Side-chain replacements in a nanobody designed against 40S ribosomal protein S16

The target is eukaryotic 40S ribosomal protein S16: MSAVQTFGKKKTATAVAHVTPGRGLIRLNGAPISLVEPALLRYKVYEPVLVVGSDKFANIDIRLRVKGGGHVSQLYALRQAIAKGVVAFYAKNEDAASALELKKTLIAYDRTLLVADPRRAEPKKFGGRGARARRQKSYR

The starting binder is a nanobody, numbered sequentially along its chain: QLQLVESGGGLVQAGGSMRLSCAASRNVEILPMGWHRQAPGKQRELVAKILLRVPIYADSVKGRFTISRDNTKNTVYLQMNSLKVEDTAVYYCAAFVIETLRDYWGQGTQVTVSS

Co-folded model of the target and the binder:
């Protein structure tokens, strides 16, 4: 059985998942996922496991690295990396039908697990004033 | 330590409705929680689960059962409508805790649907 590597992104945060055969361990930057703070985001990162069922993870290990962005963006990137990793692992090591079933299940729960959201909050237009407003007549 | 106590079970006629409650001993707002059932001679099966705020249902109960939670009361509910004799089982509440990697279970509540 072969390893796969996948990527997740949210805003400027990037995450890499290295998925190998194993016994269901998930580690982030060398530490167990249970140490992710705060607890709500820990459970958000774990959601792909809970959605597809822990039996799909029983024979794989996932090693995650994340950098960039803030706390929330990093955890969303991690979620995506995990979800993509499981789908890719099954596509490579089982069959396309198994991978498609996992993909359908994950998309039905939350499409952003597999599809990046390219939208970013746009800055508000500066000042709301154009050059005309700034060029008020100097004679008064 | 997490303790779960189910209530609301009993006898109901087919076509009827019933609401199960699961009270937790502590805050469970962020925990995955759910309901499983076990009919006589069968294995325990998932009925419904709720991940944060998103419910997931077994195909056999979609459209008839609704899972919800009230975080102010640390309680999860299962509203069961259009009950069938096949829904007869002991219903168990469960919660998953990442820090222990364990599912915590209640003692169960009997639901009996008569024809």
């Amino acid at each position: 059985m072969s390893a796969v590597q996948t990527f997740g992104k949210k805003k400027t945060a990037t995450a890499v998942a290295h998925v190998t055969p194993g016994r269901g361990l998930i580690r982030l930057n060398g530490a167990p996922i249970s140490l992710v703070e705060p607890a709500l985001l820990r459970y958000k990162v774990y959601e792909p496991v809970l959605v597809v069922g822990s039996d799909k993870f029983a024979n794989i290990d996932i090693r995650l690295r994340v950098k960039g962005g803030g706390h929330v963006s990093q955890l969303y990137a991690l979620r995506q990396a995990i979800a993509k990793g499981v789908v890719a692992f099954y596509a490579k090591n089982e069959d396309a039908a198994s991978a498609l079933e996992l993909k359908k299940t994950l998309i039905a729960y939350d499409r952003t697990l597999l599809v990046a959201d390219p939208r970013r909050a746009e800055p508000k237009k500066f000042g709301g004033r154009g050059a005309r407003a700034r060029r008020q007549k100097s004679y008064r | 330590q997490l303790q779960l106590v189910e209530s609301g079970g009993g006898l109901v006629q087919a076509g009827g409705s019933m609401r199960l409650s699961c009270a937790a001993s502590r805050n469970v707002e962020i925990l995955p929680m759910g309901w499983h059932r076990q009919a006589p001679g069968k294995q325990r099966e998932l009925v419904a689960k709720i991940l944060l705020r998103v419910p997931i249902y077994a195909d056999s109960v979609k459209g008839r059962f609704t899972i919800s939670r009230d975080n102010t009361k640390n309680t999860v509910y299962l509203q069961m409508n259009s009950l069938k004799v096949e829904d007869t089982a002991v219903y168990y509440c469960a919660a998953f805790v990442i820090e222990t990697l364990r599912d915590y279970w209640g003692q169960g509540t009997q639901v009996t649907v008569s024809s």

All structures and binding outcomes described here are computed predictions, and none has been measured.

Round 1 changes binder Ile30 to Tyr in CDR1 and Ile98 to Trp in CDR3. Ile30 touches target Ala39, Leu40 and Tyr43, while Ile98 lies against target Ser34, Arg42, Tyr43 and Tyr46, its backbone hydrogen-bonded to Tyr43. Of the two, the starting parent and this variant, the better predicted binder is the parent. The variant cannot be placed reliably, but one or both rings may be too bulky for the space the isoleucines fill.

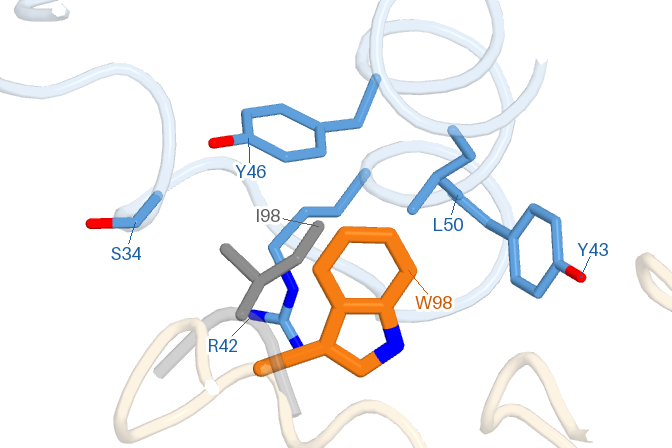
Binder Ile98 to Trp near target Ser34, Arg42, Tyr43 and Tyr46, with the old side chain gray, the new one orange and target residues blue. Dashes in these pictures mark polar contacts in a single prediction; the text goes by what most predictions agree on, which may be fewer bonds.

Round 2 makes two CDR3 replacements, Phe96 to Tyr and Ile98 to Pro. Phe96 rests on target Tyr46 and Leu50, and Ile98 supplies the backbone hydrogen bond to target Tyr43. Adding these replacements is expected to make binding much weaker. No dependable complex emerges. Proline could distort the loop backbone, and the tyrosine hydroxyl could be costly to bury, but the effects are not separated.

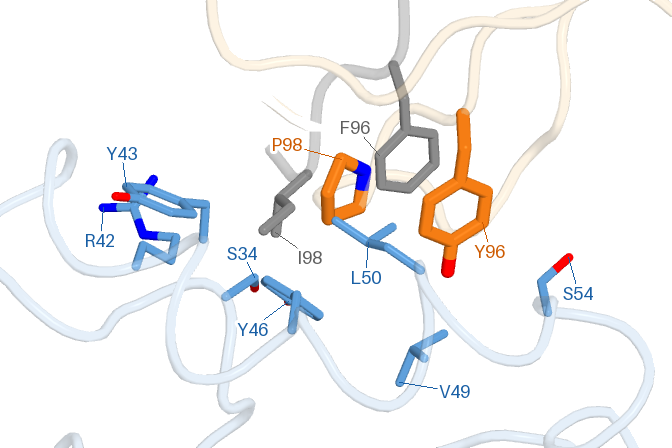
Binder Phe96 to Tyr and Ile98 to Pro, with target Arg42, Tyr43, Tyr46 and Leu50.

Round 3 changes Leu51 to Trp and Leu52 to Arg in CDR2. Leu51 contacts target Leu50, Val51 and Tyr109, and Leu52 contacts target Leu40 and Lys44. The predicted consequence for complex formation is a large loss. The new contacts are uncertain. Tryptophan may overfill the hydrophobic patch, and arginine may be repelled by target Lys44.

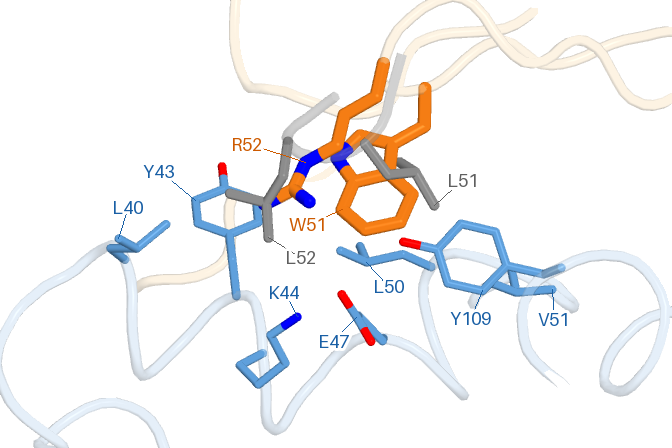
Binder Leu51 to Trp and Leu52 to Arg, with target Leu40, Lys44, Leu50, Val51 and Tyr109.

Round 4 combines Leu31 to Phe in CDR1 with Phe96 to Trp in CDR3. Leu31 touches target Tyr43, and Phe96 covers target Tyr46 and Leu50. Were the binder to take on both, the modelled result would be a large loss of binding. The variant has no well-defined position on the target, possibly because larger rings hold the loops away from this helix.

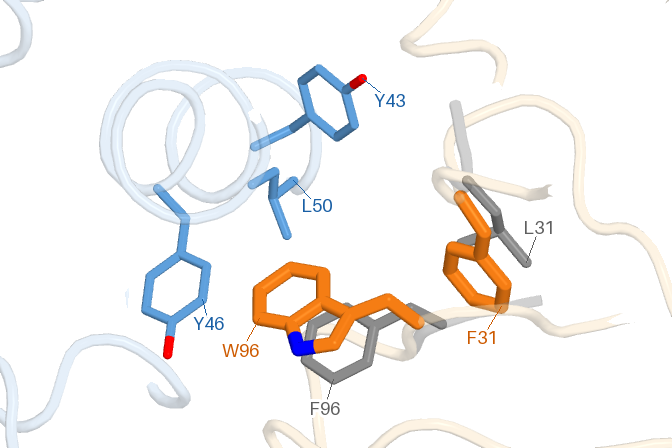
Binder Leu31 to Phe and Phe96 to Trp beside target Tyr43, Tyr46 and Leu50.

Round 5 pairs Ile98 to Trp with Leu101 to Asp in CDR3. Ile98 sits among target Ser34, Arg42, Tyr43 and Tyr46, whereas Leu101 only grazes that last ring. Between parent and variant, the parent is predicted to bind far better. The variant's placement is unresolved. Both designs carrying Trp98 fare poorly, which suggests crowding, although the cost of stripping water from aspartate could also contribute.

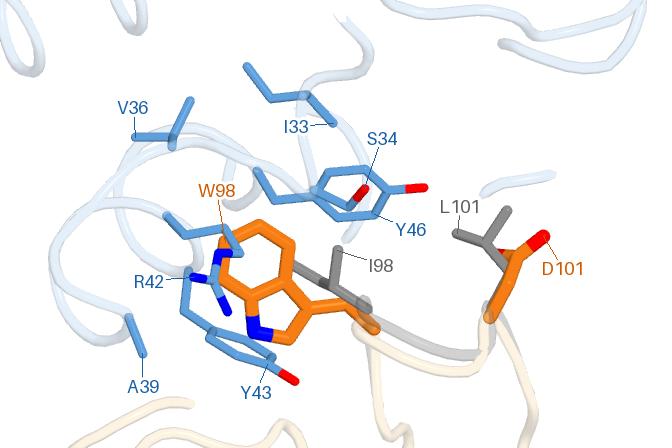
Binder Ile98 to Trp and Leu101 to Asp, laid onto the parent's pose near target Ser34, Arg42, Tyr43 and Tyr46.

Round 6 changes only Pro32 to Ala in CDR1, where the proline ring meets target Tyr43 and Leu50. Introducing this replacement is expected to weaken binding, so the starting design remains the parent. No trustworthy contacts are available for the alanine. In this background, losing the ring may cost some packing or loop rigidity.

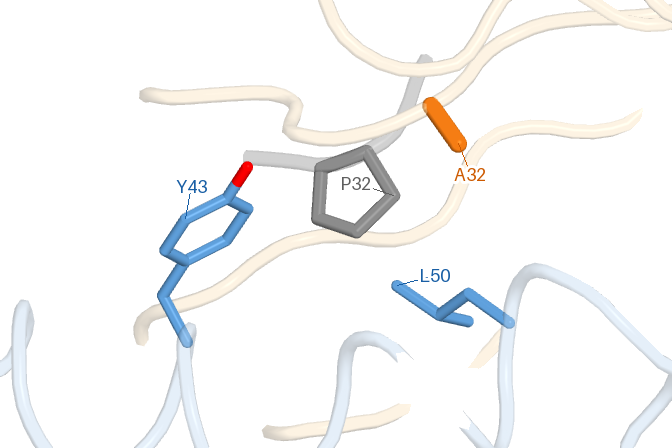
Binder Pro32 to Ala next to target Tyr43 and Leu50.

Round 7 combines binder Pro32 to Ala with Leu51 to Val. Pro32 touches target Tyr43 and Leu50, and Leu51 touches target Leu50, Val51 and Tyr109. The computed consequence for complex formation is a gain, and the variant becomes the parent. The valine keeps the leucine's partners, Ala32 retains only target Leu50, and the binder shifts on the target.

In the new position, binder Glu29 hydrogen-bonds to target Tyr43, binder Leu31 reaches target Leu50, and binder Leu101 settles on target Tyr46. Binder Ile30 leaves target Ala39 and Tyr43, and binder Leu52 leaves target Leu40. Only the valine distinguishes this variant from that of round 6, so it accounts for the difference between them, perhaps because a shorter side chain lets the binder seat better.

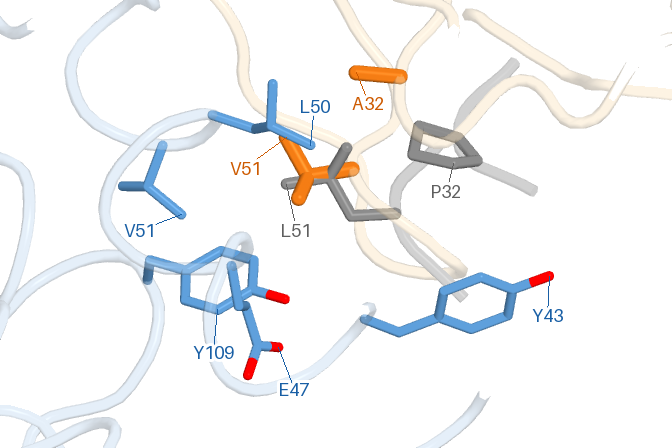
Binder Pro32 to Ala and Leu51 to Val, with target Tyr43, Leu50, Val51 and Tyr109.

Round 8 changes Glu29 to Tyr in CDR1 and Val54 to Ile in CDR2. Glu29 touches and hydrogen-bonds to target Tyr43, and Val54 rests on target Tyr109. Were the parent to adopt these replacements, the predicted result would be a loss of binding. Both new side chains keep those partners, but the hydrogen bond disappears. That may explain the decline, though the added bulk at binder position 54 cannot be excluded.

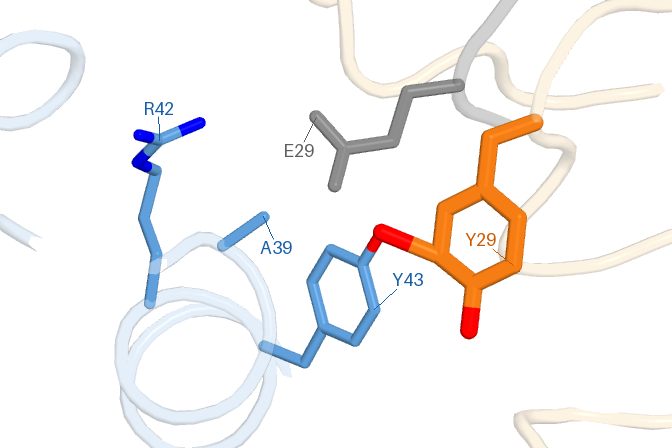
Binder Glu29 to Tyr near target Ala39, Arg42 and Tyr43.

Round 9 changes binder Val51 to Ile, at the CDR2 site facing target Leu50, Val51 and Tyr109. Of the two designs, the parent has the better predicted binding. Isoleucine touches the same residues, so the contacts do not explain the difference. Together with the earlier comparison to leucine, the result suggests a snug site where even one extra carbon is unfavorable.

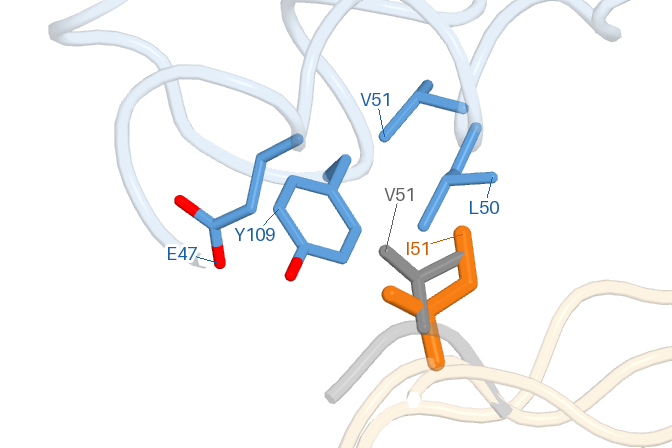
Binder Val51 to Ile among target Glu47, Leu50, Val51 and Tyr109.

Round 10 pairs Leu31 to Phe in CDR1 with Lys49 to Ile in CDR2. Leu31 lies on target Tyr43 and Leu50, while Lys49 hydrogen-bonds to the backbone of target Leu50 and Val51 and leans on the latter. Adding the pair is expected to weaken binding greatly. The complex cannot be modelled with confidence. An isoleucine side chain cannot donate lysine's hydrogen bonds, and Phe31 may crowd the helix, so either could be responsible.

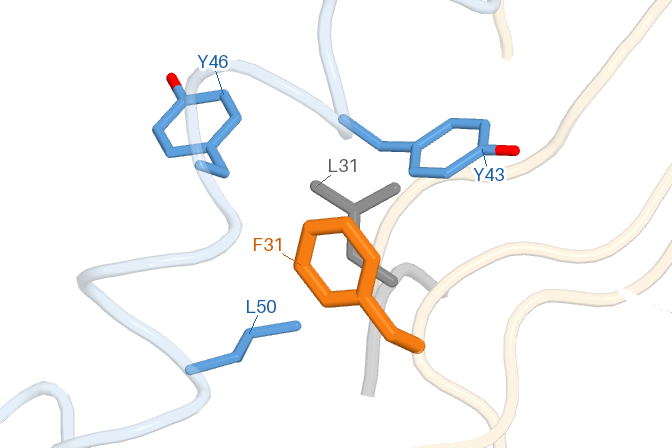
Binder Leu31 to Phe beside target Tyr43, Tyr46 and Leu50.

Round 11 changes Ala32 to Met in CDR1 and Ile56 to Phe in CDR2. Ala32 contacts target Leu50, and Ile56 contacts target Val51 and Tyr109. For complex formation, the modelled effect is a gain, and both replacements pass into the parent. Met32 stays on target Leu50, and Phe56 adds target Thr105 to the isoleucine's partners. Binder Glu29 and Asp103 lose their hydrogen bonds to target Tyr43 and Ser54, respectively, and binder Leu52 parts from target Glu47. Broader hydrophobic packing probably outweighs these losses, but neither replacement can be credited alone.

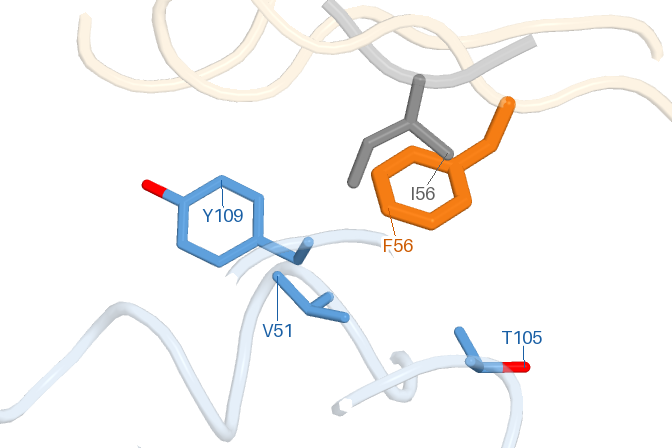
Binder Ile56 to Phe with target Val51, Thr105 and Tyr109.

Round 12 changes binder Leu31 to Val and Val51 to Asn. The leucine touches target Tyr43 and Leu50, and the original valine touches target Leu50, Val51 and Tyr109. If the binder took on both, a large loss of binding would be expected. No reliable arrangement is found. Asparagine would bring a polar amide into a hydrophobic patch, and Val31 may be too short to reach the leucine's partners.

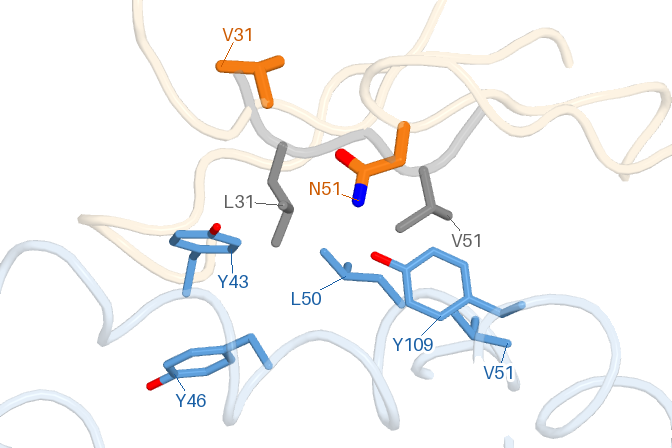
Binder Leu31 to Val and Val51 to Asn, laid onto the parent's pose near target Tyr43, Leu50, Val51 and Tyr109.

Round 13 changes Leu101 to Phe in CDR3, where the leucine now contacts target Ser34 and Tyr46. Of parent and variant, the stronger predicted binder is the parent. Phenylalanine meets the same residues, so the contacts offer no clear cause. The ring may take up room without adding useful packing.

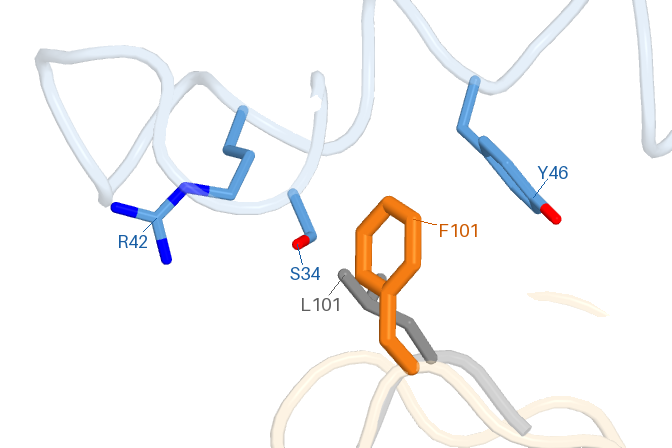
Binder Leu101 to Phe near target Ser34, Arg42 and Tyr46.

Round 14 changes binder Leu101 to Ala, again replacing the side chain that lies against target Ser34 and Tyr46. Adding this replacement is predicted to make binding tighter, and it is carried forward. Ala101 touches only target Tyr46, but binder Leu31 and Ile98 now also reach that ring, and binder Leu52 regains target Glu47. A small nonpolar residue here appears to let the neighboring side chains close in on the helix.

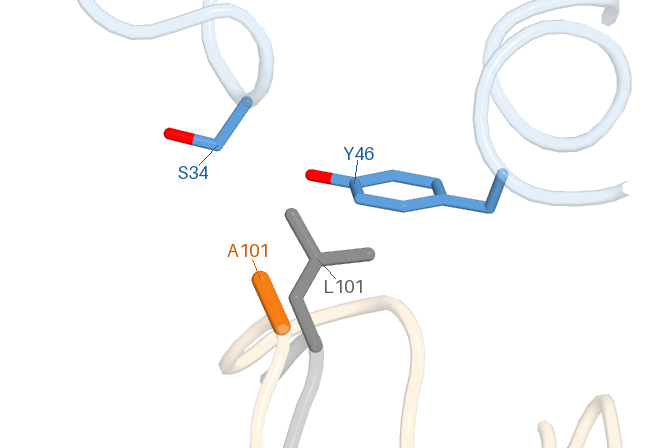
Binder Leu101 to Ala near target Ser34 and Tyr46.

Round 15 changes Lys49 to Met and Phe56 to Gln in CDR2. Lys49 hydrogen-bonds to the backbone of target Leu50 and Val51, and Phe56 covers target Val51, Thr105 and Tyr109. The computed effect on complex formation is a large loss. The variant's contacts cannot be assigned. Losing the lysine amine, the aromatic surface or both is a plausible cause.

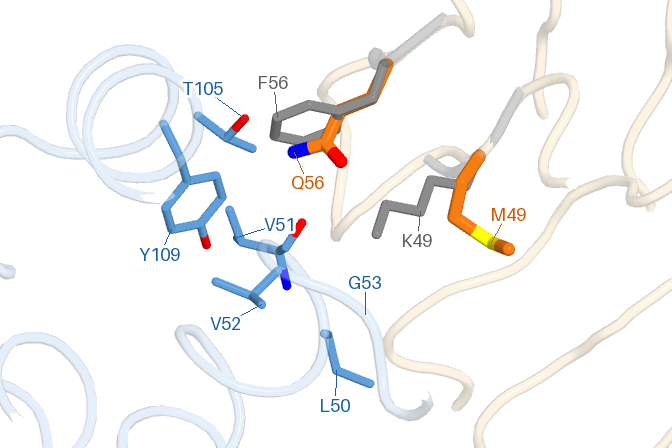
Binder Lys49 to Met and Phe56 to Gln, laid onto the parent's pose near target Leu50, Val51, Thr105 and Tyr109.

Round 16 changes binder Met32 to Ala and Val51 to Ile. The methionine rests on target Leu50, and the valine on target Leu50, Val51 and Tyr109. Were the binder to take on this pair, the predicted result would be a large loss of binding. Both positions keep their partners, but binder Phe56 loses target Val51 and Thr105, and binder Leu52 loses target Glu47. Isoleucine may prop CDR2 away from the surface, and the steeper decline than in round 9 hints that Met32 also matters, although the parents differ.

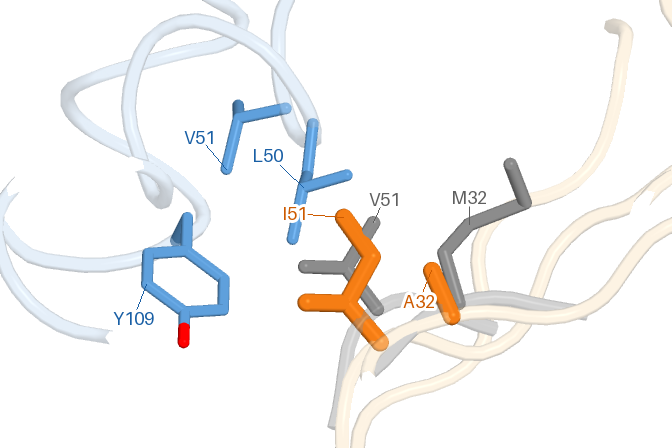
Binder Met32 to Ala and Val51 to Ile, with target Leu50, Val51 and Tyr109.

The best design overall is the round 14 variant, which differs from the start by Pro32 to Met, Leu51 to Val, Ile56 to Phe and Leu101 to Ala. Its interface is modelled with confidence, and it is predicted to bind far better than the starting nanobody.

Its sequence is: QLQLVESGGGLVQAGGSMRLSCAASRNVEILMMGWHRQAPGKQRELVAKIVLRVPFYADSVKGRFTISRDNTKNTVYLQMNSLKVEDTAVYYCAAFVIETARDYWGQGTQVTVSS

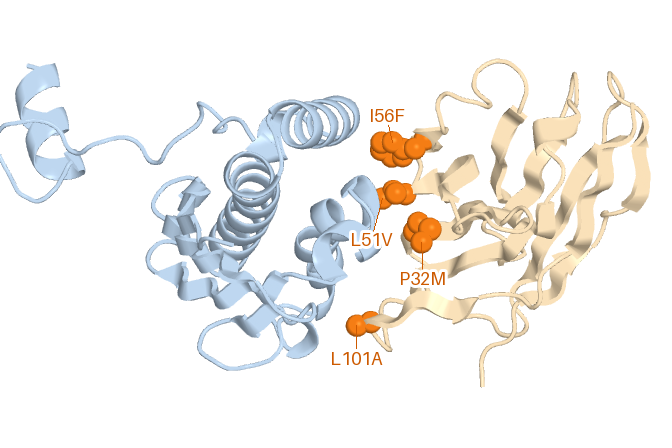
The whole final complex, with the target pale blue, the binder pale orange and the side chains that differ from the start as orange spheres.

The predictions favor a mostly hydrophobic binder surface fitted to target Tyr43, Tyr46, Leu50, Val51 and Tyr109. In CDR1 and CDR3, aliphatic Leu31, Met32 and Ile98 and aromatic Phe96 cover the helical face from target Arg42 to Leu50, with a small alanine preferred at binder position 101. In CDR2, compact valines at 51 and 54 and aromatic Phe56 gather around target Tyr109, while Leu52 meets target Tyr43 and Glu47. Hydrogen bonds run from binder Lys49 to the target backbone and from binder Asp103 to target Ser54.

The predictions most directly disfavor side chains larger than valine at binder position 51, and leucine or phenylalanine at 101. Paired replacements, whose individual effects remain uncertain, also argue against larger rings at binder positions 29 to 31, 96 and 98, proline at 98, polar or charged residues at 51, 52, 56 and 101, and removal of Lys49.